# Mutating a nanobody against a Methanospirillum nucleotide kinase

The target is a nucleotide kinase from Methanospirillum, possibly a single domain of it.

Target sequence: MVNSMSNWKPPRFIITGEQGEGKTTLLLKILAELTNQGIRMQGIAAPGYFSDGIRSGFDILNVHSGRTVELCSAIPTANSTQYGRYYFRSEGLTFGKEILSQVPLPGQVDLLVIDEVGRFEIAGKVWGESIDHIMQTPRPPMIWTVRRSFVDAVTKRWPVQRQRIIDVGSENYDDFIDDMMNEIRLYRSETFHR

Starting nanobody (both chains are numbered sequentially): QVQLQESGGGLVQAGGSLRLSCAASGSLSSYNVMGWYRQAPGKQRELLASITGGGYTDYADSVKDRFTISRDNAKNTVYLQINSLKPEDTAVYYCNSRDLFSADPRQSYWGQGTQVTVSS

In silico complex, binder last:
């Protein structure tokens, strides 16, 4: 007999805002607080780096191990492809895809992190195929960053039953973190008791 | 500001062992990542092992059966036990520290290094 918790599905949390409004900064702040609370996470973040006070590129951070590889640079680099003003490194793209390909084992991973999901992923590029696979397999709660203009398209491309969105401009994200903690507790209860 | 001091290097015969220590001065967050690297003459610096504040460890394939990283948060100290040493392990060994979720991903701190020399 299927019990009442068999219908629970992991939610998706979204931090939204425009480029340069601090989505990744808020994400990292939330991840730091969750880490202080013993939450185990897997996935990628793309923090920007600066030279002479100007954003000069982005890195890819493995949020579990802390390893970092350059994703893109404003300066031409070997083995890269230009998109807009940035040169994307093949090594950085491979690094991110390998992280996203890892199965988030129950009892070892409480949260999946994907920074950022946008128009390239919607079109099946960059992280798009990795996300397709993640959405088709069992997984924990997730947190994504998504540019404000793409939230509707992302939601249609990868639908979930339960989702909560916070804008990076919000003055109070404590309730957002509390919701994440509650969903993670439910996830832990479901995976360990089943 | 974090300062790192390595110790425990030296001369050892092949097959021997050393324990390297890295003492950190200053406050380390729970999401701090400590790592051990090495650099042999004429080669690039390579990551050997890392450990998060929560105790997650990661190892390079070349050393994962012989090296063990650990940390003592009460002493702000990270250790690298290096066993079954080979002449190829001869290098300067460096400690590194950074915050996992720093706003600047390139900000990190390095120690001055400790020499490990393995004789045949």
């Amino acid at each position: 007999m299927v019990n009442s918790m068999s219908n629970w599905k992991p939610p998706r949390f979204i931090i939204t805002g425009e480029q340069g409004e601090g989505k990744t900064t808020l994400l990292l702040k939330i991840l730091a607080e969750l880490t202080n609370q013993g939450i185990r996470m897997q996935g990628i973040a793309a923090p920007g780096y600066f030279s002479d006070g100007i954003r000069s590129g982005f890195d890819i951070l493995n949020v579990h191990s802390g390893r970092t590889v350059e994703l893109c640079s404003a300066i031409p680099t070997a083995n890269s492809t230009q998109y807009g003003r940035y040169y994307f490194r093949s090594e950085g793209l491979t690094f991110g895809k390998e992280i996203l390909s890892q199965v988030p084992l129950p009892g070892q991973v409480d949260l999946l992190v994907i920074d950022e999901v946008g128009r390239f992923e919607i079109a099946g590029k960059v992280w798009g195929e990795s996300i397709d696979h993640i959405m088709q397999t069992p997984r924990p709660p997730m947190i994504w960053t998504v540019r404000r203009s793409f939230v509707d398209a992302v939601t249609k491309r990868w639908p979930v039953q339960r989702q909560r969105i916070i804008d990076v401009g919000s003055e109070n994200y404590d309730d957002f973190i509390d919701d994440m903690m509650n969903e993670i507790r439910l996830y832990r209860s479901e995976t360990f008791h089943r | 500001q974090v300062q790192l001091q390595e110790s425990g290097g030296g001369l050892v015969q092949a097959g021997g062992s050393l324990r390297l220590s890295c003492a950190a001065s200053g406050s380390l967050s729970s999401y701090n990542v400590m790592g051990w690297y090495r650099q042999a003459p004429g080669k690039q610096r390579e990551l050997l092992a890392s450990i998060t504040g929560g105790g997650y460890t990661d190892y390079a394939d070349s050393v994962k059966d012989r090296f063990t990283i650990s940390r003592d948060n009460a002493k702000n100290t990270v250790y690298l036990q290096i066993n079954s040493l080979k002449p190829e392990d001869t290098a300067v060994y460096y400690c590194n520290s950074r915050d996992l979720f720093s706003a600047d991903p390139r900000q990190s701190y390095w120690g001055q290094g400790t020499q490990v020399t393995v004789s045949s």

All structures and changes in binding described here were predicted by computation, and none was measured.

## V33A

V33A, in CDR1, was expected to reduce affinity sharply relative to the starting design. The binder's V33 had only grazed target S65 and G66, yet with alanine there the complex could not be modelled reliably. Such light contact hardly explains so large an effect, although valine may have filled space or supported nearby loops in a way a methyl group could not. V33 was retained.

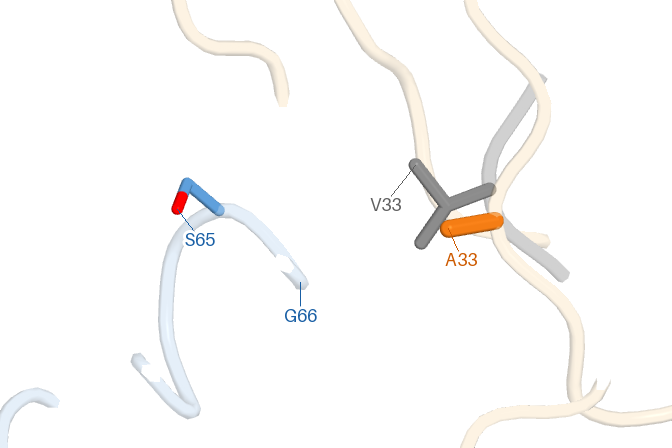
V33A near target S65 and G66, with the old side chain in gray, the new one in orange and target residues in blue. Here and below, any dashes link polar atoms that lie close in one sampled model; only those that persist from model to model count as bonds in the text.

## R98Q

A large drop in affinity was predicted for R98Q in CDR3. The binder's R98 had rested against target G66 and hydrogen-bonded to its backbone, whereas the glutamine design had no dependable placement. Glutamine can donate hydrogen bonds too, but it is shorter and uncharged, so it may have been unable to reach or hold that strand. The arginine stayed.

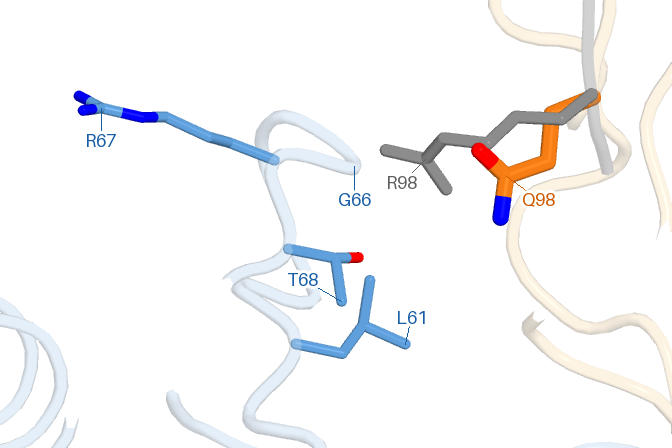
R98Q with target L61, G66, R67 and T68.

## D58N

D58N, in CDR2, was expected to reduce affinity greatly. The binder's D58 had sat at the edge of the interface, just brushing target S65 and R67, and the asparagine design gave no trustworthy complex. The mutation removed a negative charge near an arginine, but there had been no salt bridge to lose, and the contacts left the result unexplained. It was not kept.

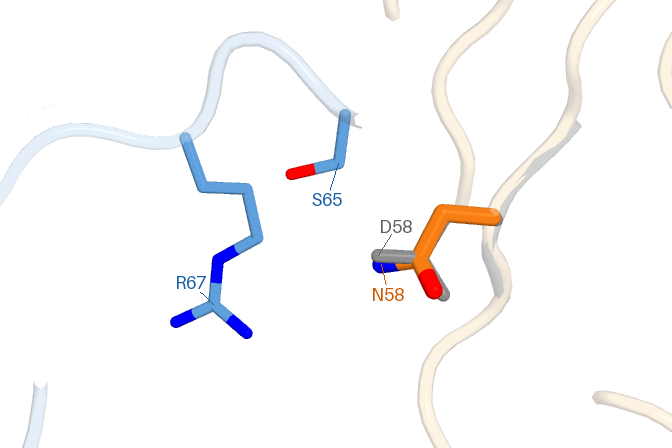
D58N near target S65 and R67, with the variant superimposed on the earlier design's pose.

## S102Y

With S102Y in CDR3, affinity was expected to fall. The binder's S102 had made only glancing contact with target L28, and the binding mode became uncertain with tyrosine. A bulky ring might have disturbed the loop that presents the neighboring F101 to the target, though no contact demonstrated this. The starting sequence remained the best design so far.

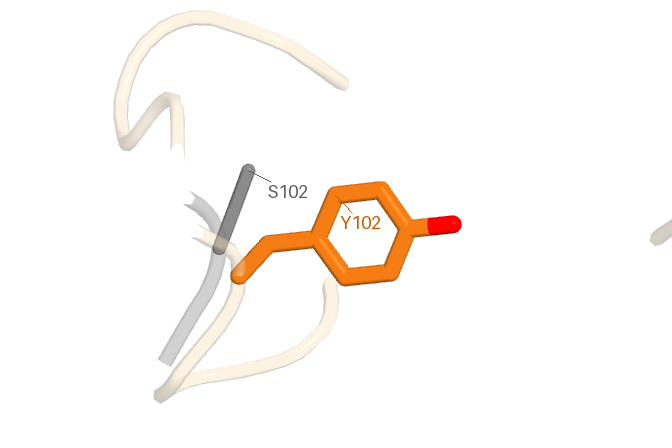
S102Y, with no target residue near enough to be drawn.

## F101L

Predicted affinity was about unchanged by F101L in CDR3. The binder's F101 had nestled among target L28, L31 and A32 on a helix and M41 on a strand. Of this hydrophobic patch, the smaller leucine touched only L28.

The nanobody also shifted. Its Y31 picked up contacts with target L31 and L61 and a hydrogen bond to the V63 backbone. Meanwhile, binder S30 lost its hydrogen bond to target N36, framework residue L47 left target R67, and binder Y56 left target H64. The gains plausibly offset the losses, so the tie did not show that the ring was unimportant. F101 was retained.

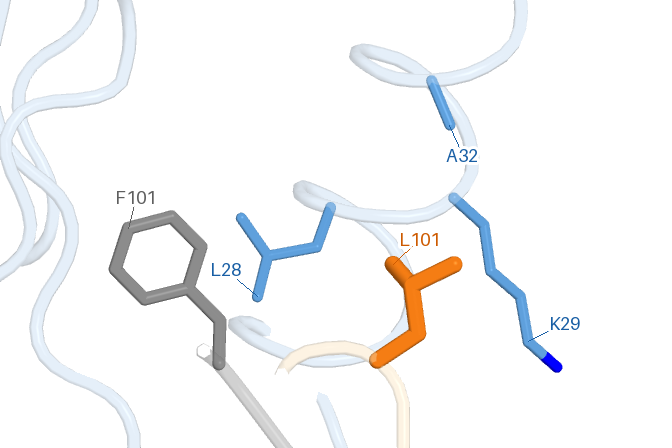
F101L with target L28, K29 and A32, with the old binder superimposed on the new pose.

## Y56F

Y56F, in CDR2, was expected to leave affinity much as it was. Phenylalanine lay against the target's loop residues H64 and S65 just as tyrosine had, and binder T52 gained a contact with S65. The tyrosine hydroxyl apparently contributed little here. With no clear benefit, the mutation was not carried forward.

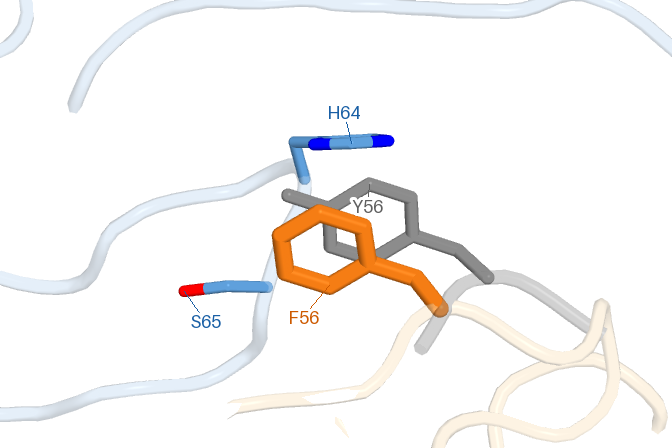
Y56F beside target H64 and S65.

## L100D

L100D in CDR3 was expected to reduce affinity steeply. The binder's L100 had leaned on target G66, and with aspartate no convincing complex emerged. Glycine offers mostly backbone, so a carboxylate placed against it could pay the cost of shedding water without finding a positive partner. Leucine stayed.

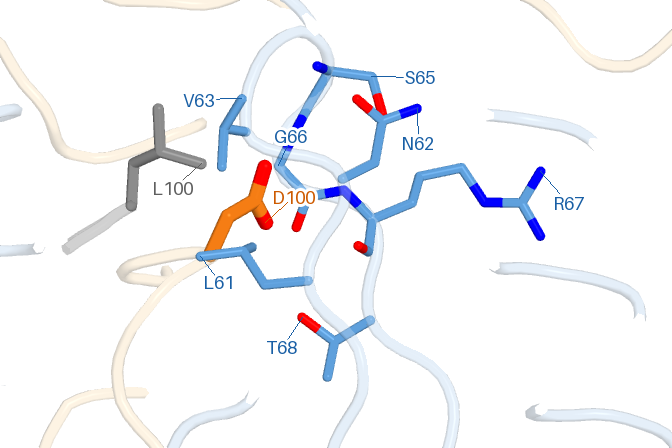
L100D alongside the target stretch from L61 to T68, with the variant superimposed on the earlier design's pose.

## Y56P

Little change in affinity was expected from Y56P. Where the binder's Y56 had touched target H64 and S65, proline kept only H64, and binder L47 lost contact with target R67. Together with Y56F, this suggested a tolerant position that needed neither a hydroxyl nor an aromatic ring. The best design so far was still the starting one.

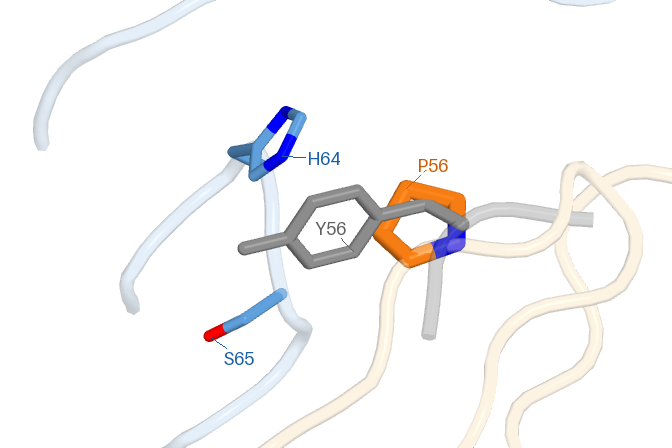
Y56P beside target H64 and S65.

## D58F

For D58F, the predicted affinity stayed roughly level. Phenylalanine settled against target R67, which the binder's aspartate had only skimmed, and aromatic rings often pair well with arginine. Binder T52 gained contact with target S65, while binder R98 no longer rested against target G66.

This design also removed the negative charge, so charge loss alone was unlikely to explain the earlier D58N result. D58 was retained.

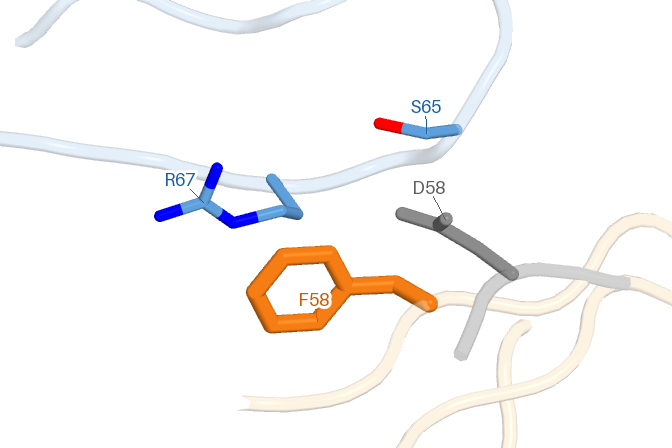
D58F with target S65 and R67.

## L100E

Affinity was expected to drop heavily with L100E. The binder's leucine had touched target G66, but the glutamate design could not be positioned with any certainty. An extra methylene compared with aspartate did not help, which suggested that the acidic group, or the loss of leucine's nonpolar bulk, mattered more than reach. The mutation was discarded.

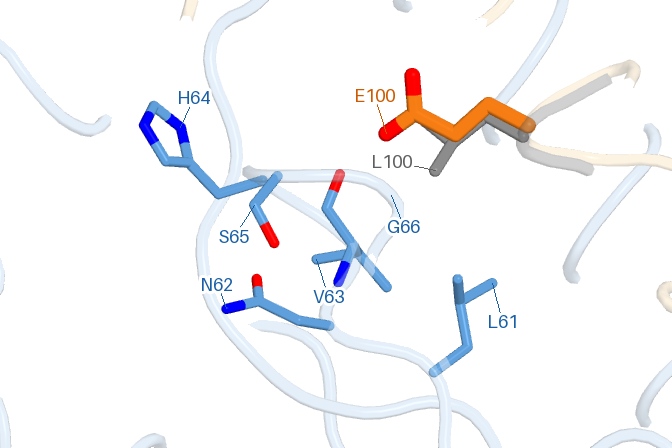
L100E alongside the target stretch from L61 to G66.

## G54Q

G54Q, in CDR2, was expected to enhance affinity greatly. The binder's G54 had made no consistent contact with the target. Glutamine reached T35 on the target helix and formed a hydrogen bond to the backbone of target I39. Its length and neutral amide probably suited a spot offering both a surface to lie against and an available backbone group.

Binder T52 also gained contact with target S65. The binder's L47, Y56 and R98 gave up close contact with target R67, S65 and G66 respectively, although R98 kept its hydrogen bond. The G54Q design became the best design so far.

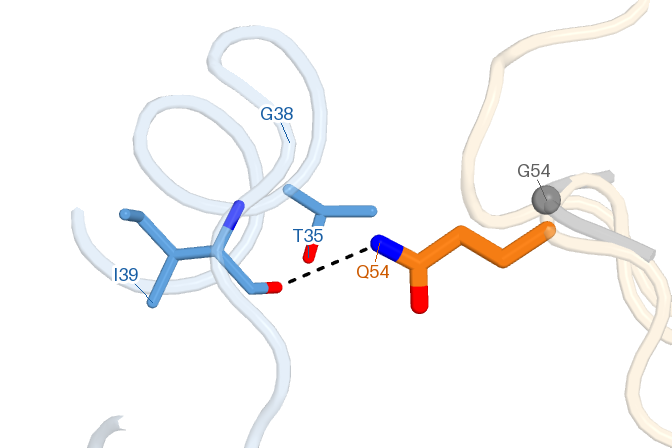
G54Q with target T35, G38 and I39.

## S30Y

Added to G54Q, the CDR1 mutation S30Y was expected to reduce affinity. The binder's S30 had hydrogen-bonded to N36 on the target helix. Tyrosine gave up that bond and lay against target T35 instead, while binder D58 gained contact with target R67. The new contacts seemingly did not make up for a small, well-placed hydroxyl, and S30 was kept.

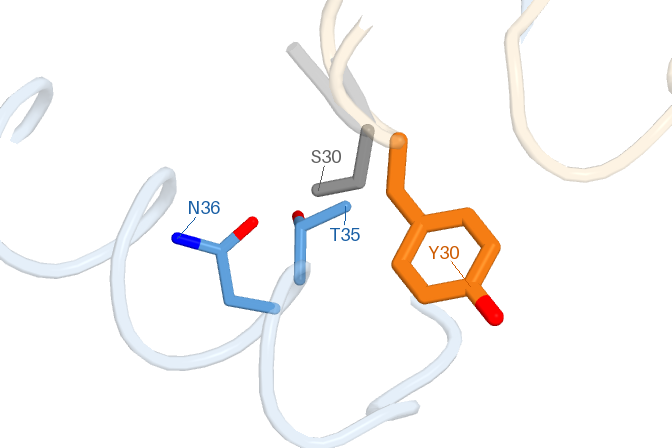
S30Y with target T35 and N36.

## Y31F

Y31F, also made on the G54Q design, lowered the expected affinity. Both tyrosine and phenylalanine at this CDR1 position touched target A32, and nothing else changed in the contacts. The hydroxyl had no identified partner in this pose, so the contacts did not explain the decline. The G54Q design remained the best design so far.

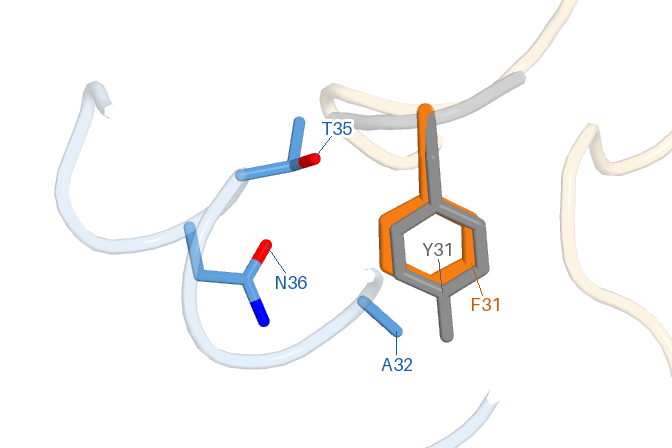
Y31F with target A32, T35 and N36.

## Y31P

Y31P was expected to enhance affinity over the G54Q design. Proline kept the tyrosine's contact with target A32 and added T35. Next door, the backbone of binder S30 formed a hydrogen bond to target N36. Binder F101 also reached target L61, while binder L100 lost contact with target G66.

Proline lacks a hydroxyl just as phenylalanine does, so that group was evidently not essential. Its compact ring and restricted backbone may have seated CDR1 more snugly against the helix. Y31P+G54Q became the best design so far.

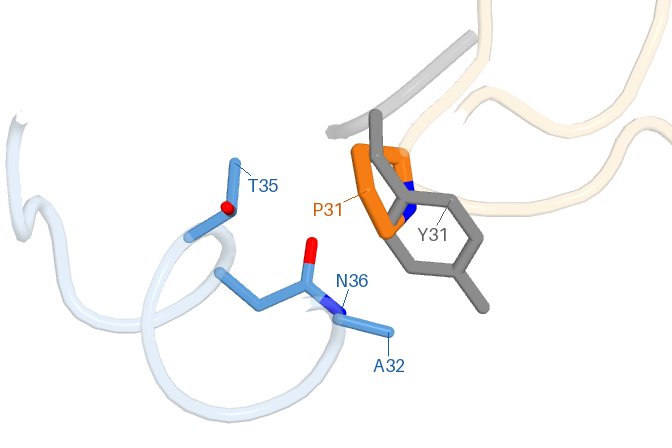
Y31P with target A32, T35 and N36.

## V33R

On Y31P+G54Q, V33R was expected to reduce affinity markedly. The binder's V33 had been in faint contact with target S65. Arginine formed salt bridges with target D59 and E70, but with the nanobody in a different pose. Those charge pairs probably came at the expense of the established fit, so they could not be counted as additions to it. The mutation was dropped.

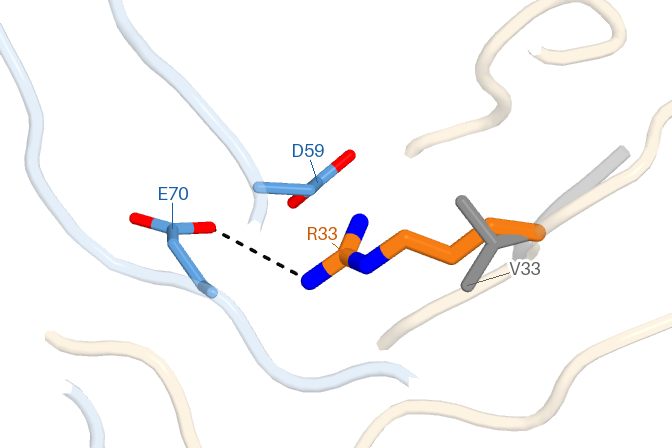
V33R with target D59 and E70, with the old binder superimposed on the new pose.

## V33W

V33W was expected to enhance affinity relative to Y31P+G54Q. Where the binder's valine had scarcely reached target S65, tryptophan hydrogen-bonded to the S65 backbone and lay against target G66. Binder P105 gained contact with target T68, and binder F101 lost target L61.

Glycine leaves room for a flat ring, and the indole NH can donate a hydrogen bond. That combination may explain the contrast with alanine, which offered neither feature, and arginine, which was long and polar but favored another pose. V33W was carried forward.

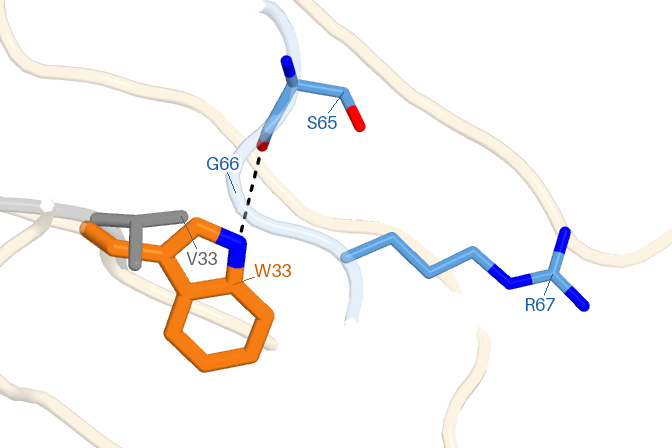
V33W with target S65, G66 and R67.

## Y31P+V33W+G54Q

The best design overall carried Y31P+V33W+G54Q. It was expected to enhance affinity greatly over the start, and its interface was modelled with confidence. Binder Q54 still touched target T35, although its hydrogen bond to I39 was no longer evident.

Final sequence: QVQLQESGGGLVQAGGSLRLSCAASGSLSSPNWMGWYRQAPGKQRELLASITGQGYTDYADSVKDRFTISRDNAKNTVYLQINSLKPEDTAVYYCNSRDLFSADPRQSYWGQGTQVTVSS

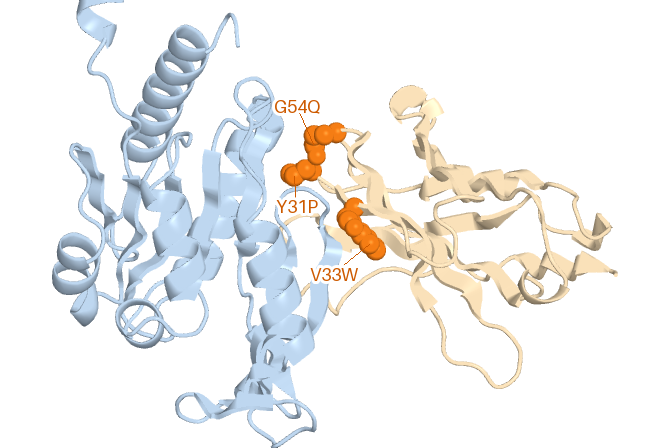
The final complex, with the target in pale blue, the binder in pale orange and the mutated side chains as orange spheres.

## What the predictions favor for this target

Along the target helix, the predictions favor a small hydrogen-bonding serine at binder position 30 for N36, a compact proline at 31 for A32 and T35, and glutamine at 54 to reach T35. Binder F101 covers the hydrophobic patch of target L28, L31, A32, M41 and V63. Leucine there tied only with a shifted pose.

At target S65 and G66, they favor side chains that hydrogen-bond to the backbone: tryptophan at binder position 33 and arginine at 98. Binder P105 meets target P47 and T68, and binder R106 touches target Y49 and forms a salt bridge with D59, though neither position was varied. Binder position 56 appears tolerant, and 58 accepts aspartate or phenylalanine.

On the binder, the predictions argue against acidic residues at 100, alanine or arginine at 33, glutamine at 98, asparagine at 58, phenylalanine at 31, and tyrosine at 30 or 102. Overall, they favor neutral side chains that add close contact and backbone hydrogen bonds while preserving the existing pose.